Engineer: The target is an archaeal Roadblock/LAMTOR2 domain-containing protein.

Target sequence: MTTKAELYLKALSDLEKSTGDVISTAIITHDGLIMASTKSDIMHRETFAAYGAATFKRADETIEELTGDNIDTLLYESKTKRVVTVRAGEYALLIVLTGKNVNIGMVLMNAQNTALKIKEL

Starting minibinder: DELKEIFAIANSEDVSPDTLRRFLDKLKEFVEDFGMDPESEEELEELEEIFEKVEDPEDMVELYNRMYDFLLPLIAIVRRRRQ

In silico complex, binder last:
């Protein structure tokens, strides 16, 4: 029998192996509390989670105000980095930080598939 | 910070009687501090009864997962109350 913590971490590990150019991944609550992460640097983990949750919430509020819908997937990029955040069930978000040496469609597909796995755990 | 502490315990890969005790104690402390509903208190009492009887490692993992499943909806309730 496997703990929830182990299952969440395995999902992140599998995502990193399948996607390439992944710098960091995390599963977080909507309030930015870490449920699982692939980075050991706690300062960057907590900052990554807190800002990721806040960004997703703001985007969700924007979409809801304009359309009445709720956000599922958020993507934003700099010149060198890409962040994808996906709703993973009722309680969790999946956040993936990559460089740009991976196809954007691949990142989106793999992140969305991983979020579905997390939802069922 | 109270929730961070609970998640640090929940994210531990060491499932032992000591870890289960700490997890359950922190869940009870959180429910008491936040003033949660009778259903949450009843679930915690049930988890306590199970903990007192658990002996097998597989039953310890199952109890751990039940405490994790209790935690996630609780966080959502707390978030809604603070809004």
């Amino acid at each position: 029998m496997t703990t929830k913590a182990e299952l969440y971490l395995k999902a992140l590990s599998d995502l990193e192996k399948s996607t390439g150019d992944v710098i960091s991944t995390a599963i977080i609550t909507h309030d930015g509390l870490i449920m699982a992460s692939t980075k050991s640097d706690i300062m960057h983990r907590e900052t990554f989670a807190a800002y990721g949750a806040a960004t997703f919430k703001r985007a969700d509020e924007t979409i809801e105000e304009l359309t009445g819908d709720n956000i599922d997937t958020l993507l934003y990029e700099s010149k060198t980095k890409r962040v994808v955040t996906v709703r993973a069930g009722e309680y969790a978000l999946l956040i993936v930080l990559t460089g740009k040496n991976v196809n954007i469609g691949m990142v989106l597909m793999n992140a969305q598939n991983t979020a579905l796995k997390i939802k069922e755990l | 910070d109270e929730l961070k502490e609970i998640f640090a315990i929940a994210n531990s890969e060491d499932v032992s009687p000591d870890t289960l005790r700490r997890f359950l104690d922190k869940l009870k402390e959180f429910v008491e501090d936040f003033g949660m509903d009778p259903e949450s208190e009843e679930e915690l009492e049930e988890l306590e009864e199970i903990f007192e009887k658990v002996e097998d490692p597989e039953d310890m993992v199952e109890l751990y997962n039940r405490m994790y499943d209790f935690l996630l909806p609780l966080i959502a309730i707390v978030r809604r109350r603070r809004q």

Every structure and binding effect discussed here is computed, not measured.

What happens if the binder changes alanine 10 to methionine and glutamate 13 to glutamine?

Analyst: The design ranks about the same, so the starting binder stays. Met10, in the first helix, only grazes target Ala5, as alanine does. Gln13, in a loop, extends a faint contact with target Glu6 to Ala5 and Leu9, and binder Phe7 reaches target Ile34, without apparent benefit.

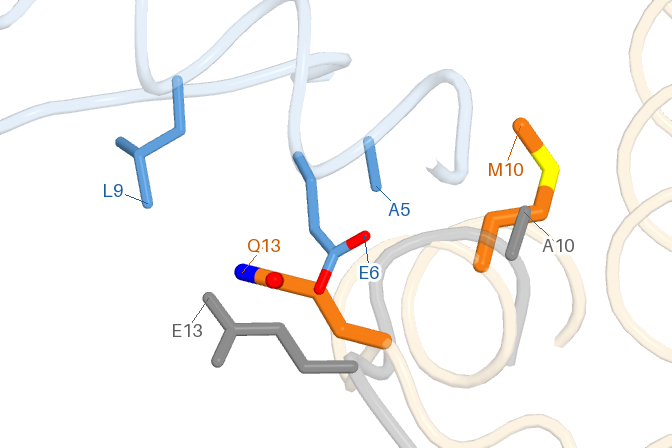
Alanine 10 to methionine and glutamate 13 to glutamine near target Ala5, Glu6 and Leu9, with old side chains gray, new ones orange and target residues blue. The close-ups each come from a single predicted structure, whose polar contacts are dashed; the text goes by what most predictions agree on, which may be fewer bonds.

Engineer: What about glutamate 13 to aspartate with asparagine 65 to glutamate?

Analyst: The modelled interaction gets much weaker, with no reliable placement of the binder. Asn65, in the fourth helix, normally hydrogen-bonds to the backbone of target Thr2 and Lys4 and rests against Thr3. Glutamate is longer and cannot donate hydrogen bonds, making it the likelier cause, though Asp13 may contribute.

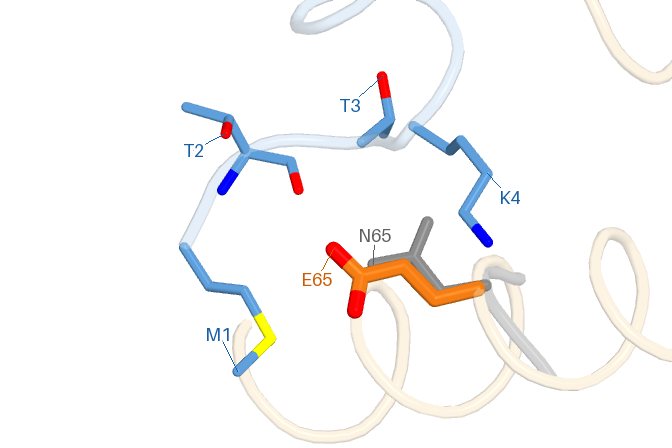
Asparagine 65 to glutamate beside target Met1, Thr2, Thr3 and Lys4.

Engineer: And tyrosine 68 to leucine with leucine 72 to tyrosine?

Analyst: That swap is predicted to be very damaging, leaving the bound arrangement uncertain. In the starting binder, Tyr68 lies against target Lys4 and Tyr8, while Leu72, a helical turn away, meets target Met35 and Tyr91. Moving the ring may leave a gap at one site and crowd the other.

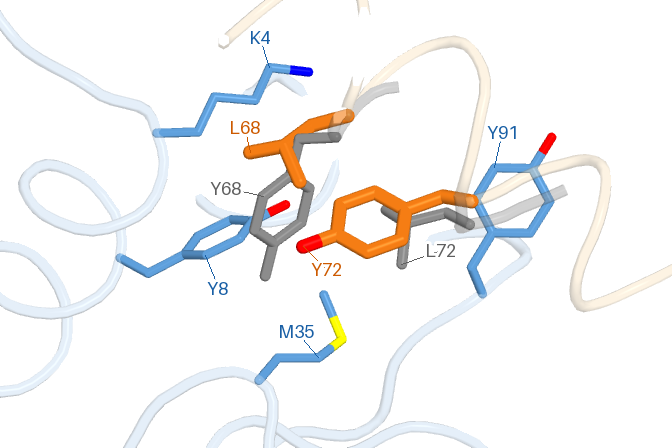
Tyrosine 68 to leucine and leucine 72 to tyrosine among target Lys4, Tyr8, Met35 and Tyr91.

Engineer: How about leucine 72 to methionine and arginine 79 to tyrosine?

Analyst: Both together are predicted to be tolerated, with no gain, so the starting binder remains. Met72, also hydrophobic, keeps leucine's contacts with target Met35 and Tyr91. Tyr79 retains arginine's contacts with target His30 and Asp31 and adds Lys57, which also hydrogen-bonds to binder Gln83.

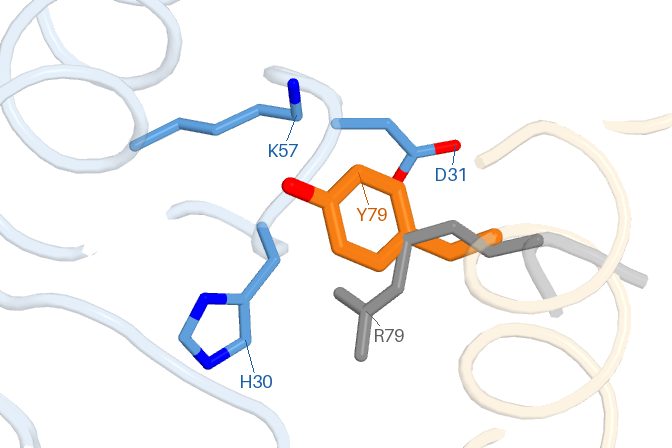
Arginine 79 to tyrosine near target His30, Asp31 and Lys57.

Engineer: What do glutamate 2 to isoleucine and glutamate 13 to threonine do?

Analyst: The modelled interaction gets stronger, making this the best design so far, and both changes carry forward. Position 2 has no consistent target contact either way. Thr13 settles against target Glu6, which glutamate only brushes, and target Met35 trades binder Leu72 for Tyr68. Removing charge repulsion might help, but Gln13 also removes it without gain, so threonine's shape or Ile2 may matter.

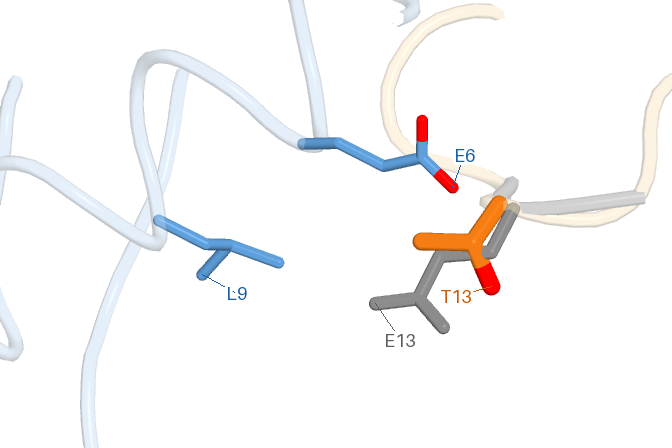
Glutamate 13 to threonine beside target Glu6 and Leu9.

Engineer: What if we add proline 73 to lysine and isoleucine 75 to histidine?

Analyst: The pair is predicted to boost binding and joins the best design so far. His75 keeps isoleucine's contact with target Thr29 and adds Asp31, a plausible partner for its polar ring. Lys73 has less contact with target Tyr91 than proline does, but removing proline may steady the fourth helix. Target Met35 also returns from binder Tyr68 to Leu72. Either change could account for the gain.

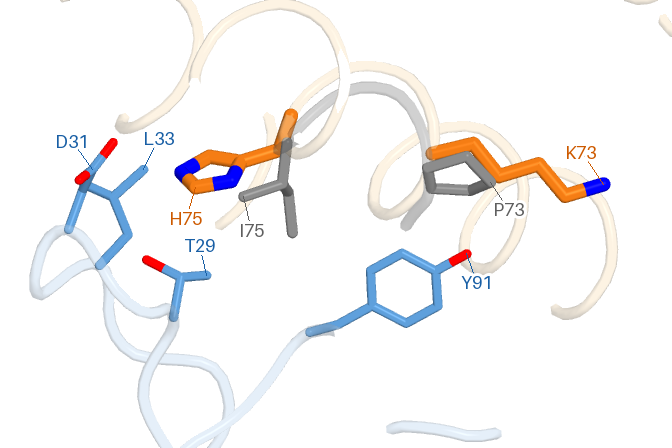
Proline 73 to lysine and isoleucine 75 to histidine near target Thr29, Asp31, Leu33 and Tyr91.

Engineer: From there, what about the binder's lysine 4 to tyrosine with asparagine 65 to glutamate?

Analyst: It ranks far worse and is dropped. Binder Tyr4 stays against target Leu33 and replaces lysine's salt bridge to target Glu46 with a hydrogen bond. Glu65 loses the backbone hydrogen bonds and only skims target Thr2 and Lys4. Both designs with Glu65 fare badly, suggesting that asparagine's compact amide matters.

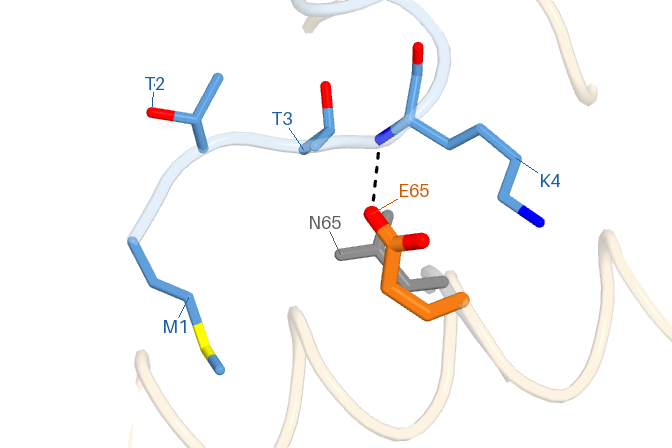
Asparagine 65 to glutamate alongside target Met1, Thr2, Thr3 and Lys4.

Engineer: How do valine 61 to isoleucine and tyrosine 68 to valine fare?

Analyst: They are predicted to diminish binding sharply, so neither is kept. Ile61 retains valine's contacts with target Met1 and Thr3 but loses Thr2. Val68 still meets target Lys4 but no longer Tyr8, and binder Lys4 leaves target Leu33. Losing the aromatic ring may be costly, though the extra bulk at 61 could be too.

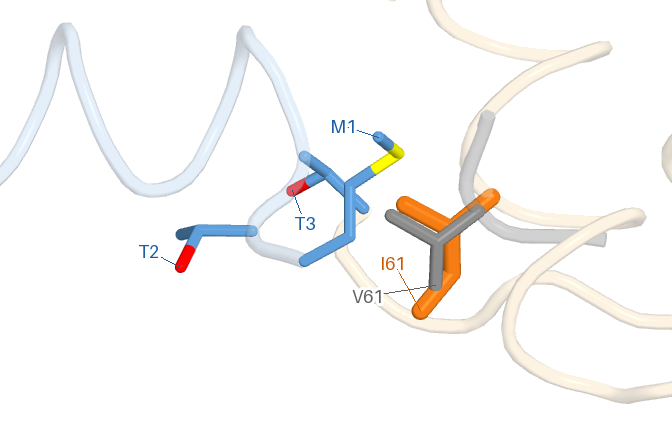
Valine 61 to isoleucine against target Met1, Thr2 and Thr3.

Engineer: And alanine 10 to methionine with aspartate 69 to tryptophan?

Analyst: This design is predicted to be very harmful to binding and is set aside. Trp69 lies against target Lys4 and Tyr91 but gives up aspartate's salt bridge to that lysine. Met10 again just grazes target Ala5 and appears tolerated earlier, so the lost charge pairing or tryptophan's bulk is the likelier cause.

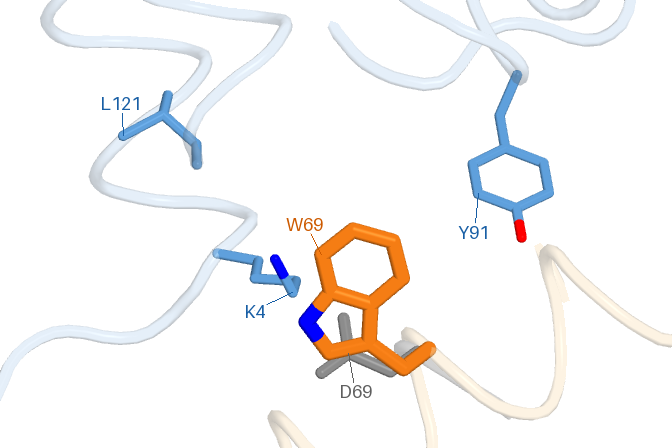
Aspartate 69 to tryptophan near target Lys4, Tyr91 and Leu121.

Engineer: What comes of valine 15 to isoleucine and lysine 73 to arginine?

Analyst: They are predicted to be harmless, but the best design so far stands. Ile15, in a loop, firms up valine's faint contact with target Thr3, while binder Lys4 loses target Leu33. Arg73 keeps lysine's charge and remains only marginally in touch with target Tyr91.

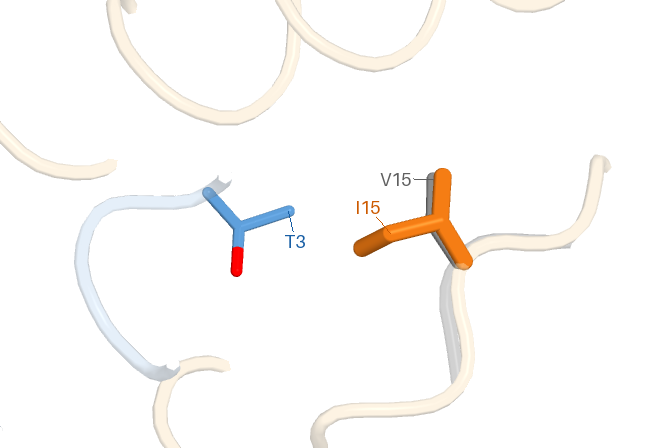
Valine 15 to isoleucine beside target Thr3.

Engineer: What about glutamate 58 to glutamine and glutamate 62 to alanine?

Analyst: The modelled interaction is essentially unchanged, and neither is adopted. Both glutamates, in the fourth helix, only brush target Met1. Gln58 does likewise, while Ala62 nestles against it. These acidic groups seem dispensable.

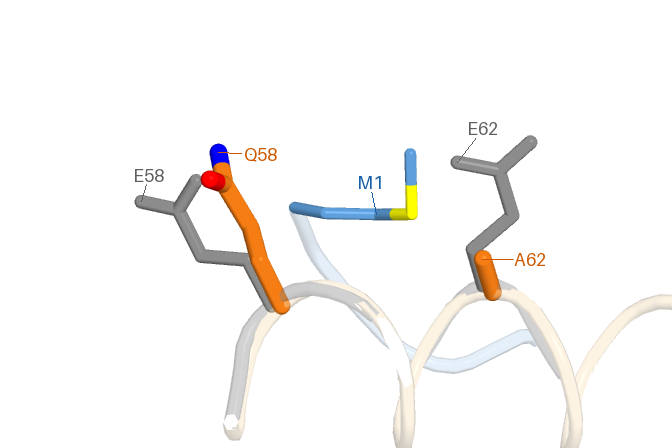
Glutamate 58 to glutamine and glutamate 62 to alanine near target Met1.

Engineer: And phenylalanine 7 to serine with leucine 72 to isoleucine?

Analyst: The design ranks much worse and is discarded. Phe7, in the first helix, spans target Thr29, Leu33 and Met35, whereas small, polar serine reaches only Leu33. The salt bridge from binder Lys4 to target Glu46 also goes, as does binder Asn11's contact with Met35. Ile72 keeps leucine's partners, so the missing ring is the more apparent cause. New contacts from binder Tyr68 and His75 do not compensate.

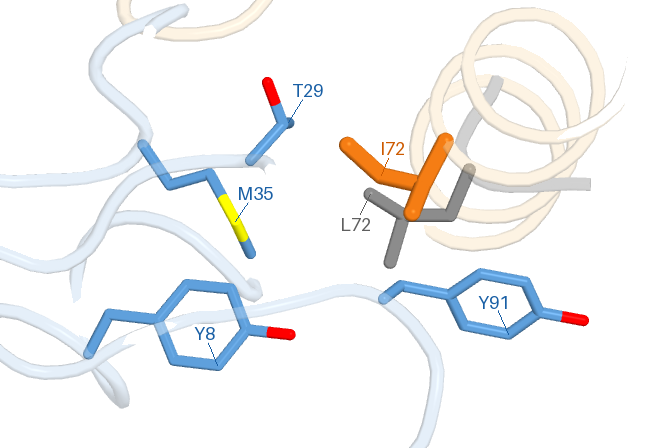
Leucine 72 to isoleucine among target Tyr8, Thr29, Met35 and Tyr91.

Engineer: How about phenylalanine 7 to leucine with arginine 82 to asparagine?

Analyst: The modelled interaction gets weaker, so these are dropped too. Leu7, like serine, retains only target Leu33, suggesting that hydrophobicity cannot replace the ring's reach. Asn82 loses arginine's slight contact with target Asp31, although binder His75 gains a hydrogen bond there.

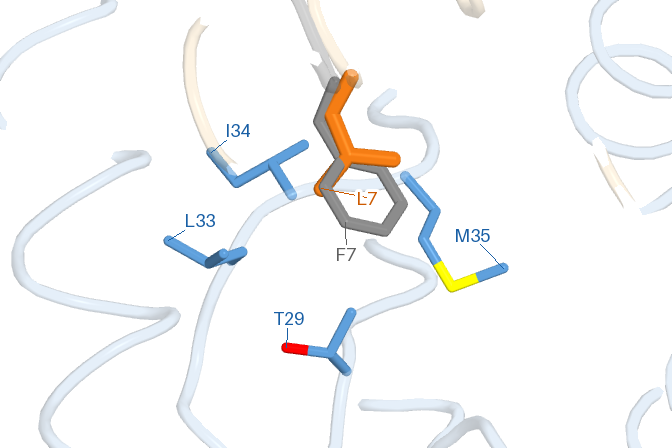
Phenylalanine 7 to leucine near target Thr29, Leu33, Ile34 and Met35.

Engineer: What happens with valine 61 to tyrosine and arginine 79 to lysine?

Analyst: The combination is predicted to be highly damaging and is not kept. Tyr61 still contacts target Met1, Thr2 and Thr3. Lys79 loses the salt bridge that arginine now makes to target Asp31 and scarcely reaches it or His30, while binder His75 hydrogen-bonds to Asp31. Since Tyr79 is tolerated earlier, the lost bridge may not be the whole story, and bulk at 61 is also suspect.

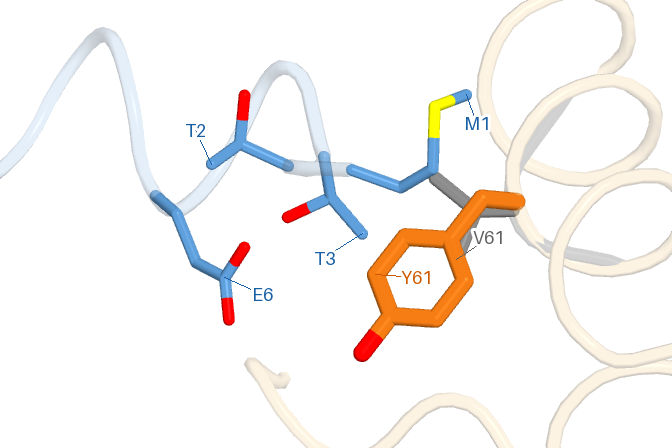
Valine 61 to tyrosine beside target Met1, Thr2, Thr3 and Glu6.

Engineer: And the binder's lysine 4 to glycine with tyrosine 68 to tryptophan?

Analyst: Predicted binding diminishes, so the best design so far stays. Gly4 loses the salt bridge to target Glu46 and most contact with Leu33, and glycine may loosen the helix. Binder Asn11 also leaves target Met35. Trp68 keeps target Lys4 and Tyr8 and adds Met35, which points more toward Gly4 without clearing tryptophan.

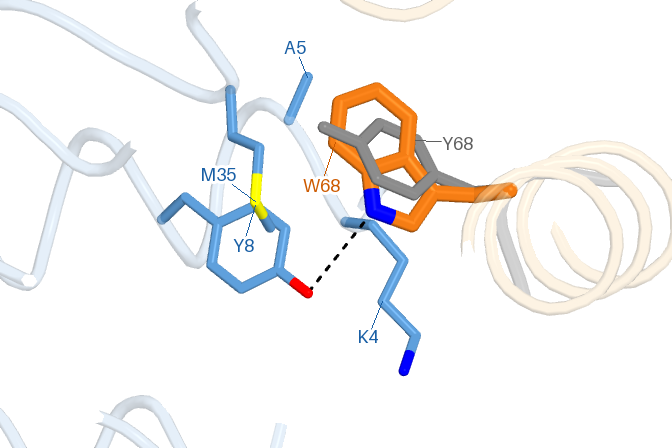
Tyrosine 68 to tryptophan among target Lys4, Ala5, Tyr8 and Met35.

Engineer: What about glutamate 62 to serine and leucine 72 to methionine?

Analyst: It ranks worse and is not adopted. Ser62 brushes target Met1 as glutamate does, and Met72 keeps target Met35 and Tyr91. Binder Tyr68 even gains Met35, and His75 hydrogen-bonds to target Asp31. The contacts do not explain the decline, particularly as Met72 is tolerated in an earlier design.

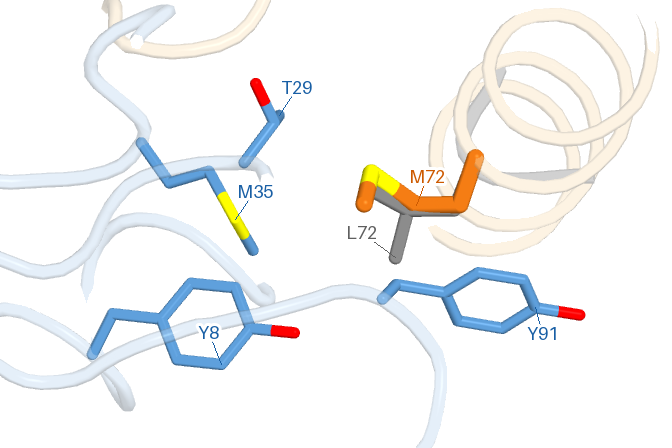
Leucine 72 to methionine near target Tyr8, Thr29, Met35 and Tyr91.

Engineer: Which design is best overall?

Analyst: The one combining glutamate 2 to isoleucine, glutamate 13 to threonine, proline 73 to lysine and isoleucine 75 to histidine. It ranks far better than the start, with a confidently predicted interface.

Final sequence: DILKEIFAIANSTDVSPDTLRRFLDKLKEFVEDFGMDPESEEELEELEEIFEKVEDPEDMVELYNRMYDFLLKLHAIVRRRRQ

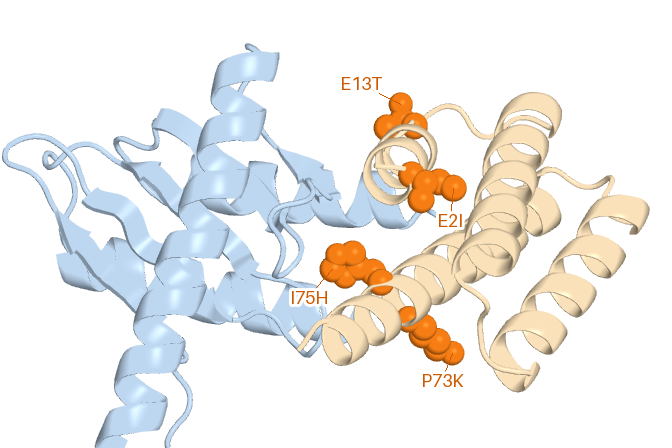
The final complex, with the target pale blue, the binder pale orange and side chains that differ from the start as orange spheres.

Engineer: What does this target want from a binder?

Analyst: The predictions favor two helices carrying the interface, though paired changes make individual roles inferences. In the binder's first helix, they favor Phe7's ring across target Thr29, Leu33 and Met35, positive Lys4 opposite target Glu46, and Asn11's amide at the backbone of target Ile34.

In the fourth helix, they favor compact Val61 against the target's N-terminus, Asn65 bonding to that backbone, aromatic Tyr68 against target Tyr8, and acidic Asp69 paired with target Lys4. Aliphatic Leu72 covers target Met35 and Tyr91, while His75 and Arg79 offer polar partners to target Asp31. Binder Tyr64 and Ala76 also touch the target but are untested.

The modelled gains come from around this core, while positions 10, 15 and 58 appear permissive. The predictions argue against shrinking the rings at 7 and 68, enlarging 61, putting glutamate at 65, or giving up the charges at binder positions 4 and 69, even when new contacts appear in exchange.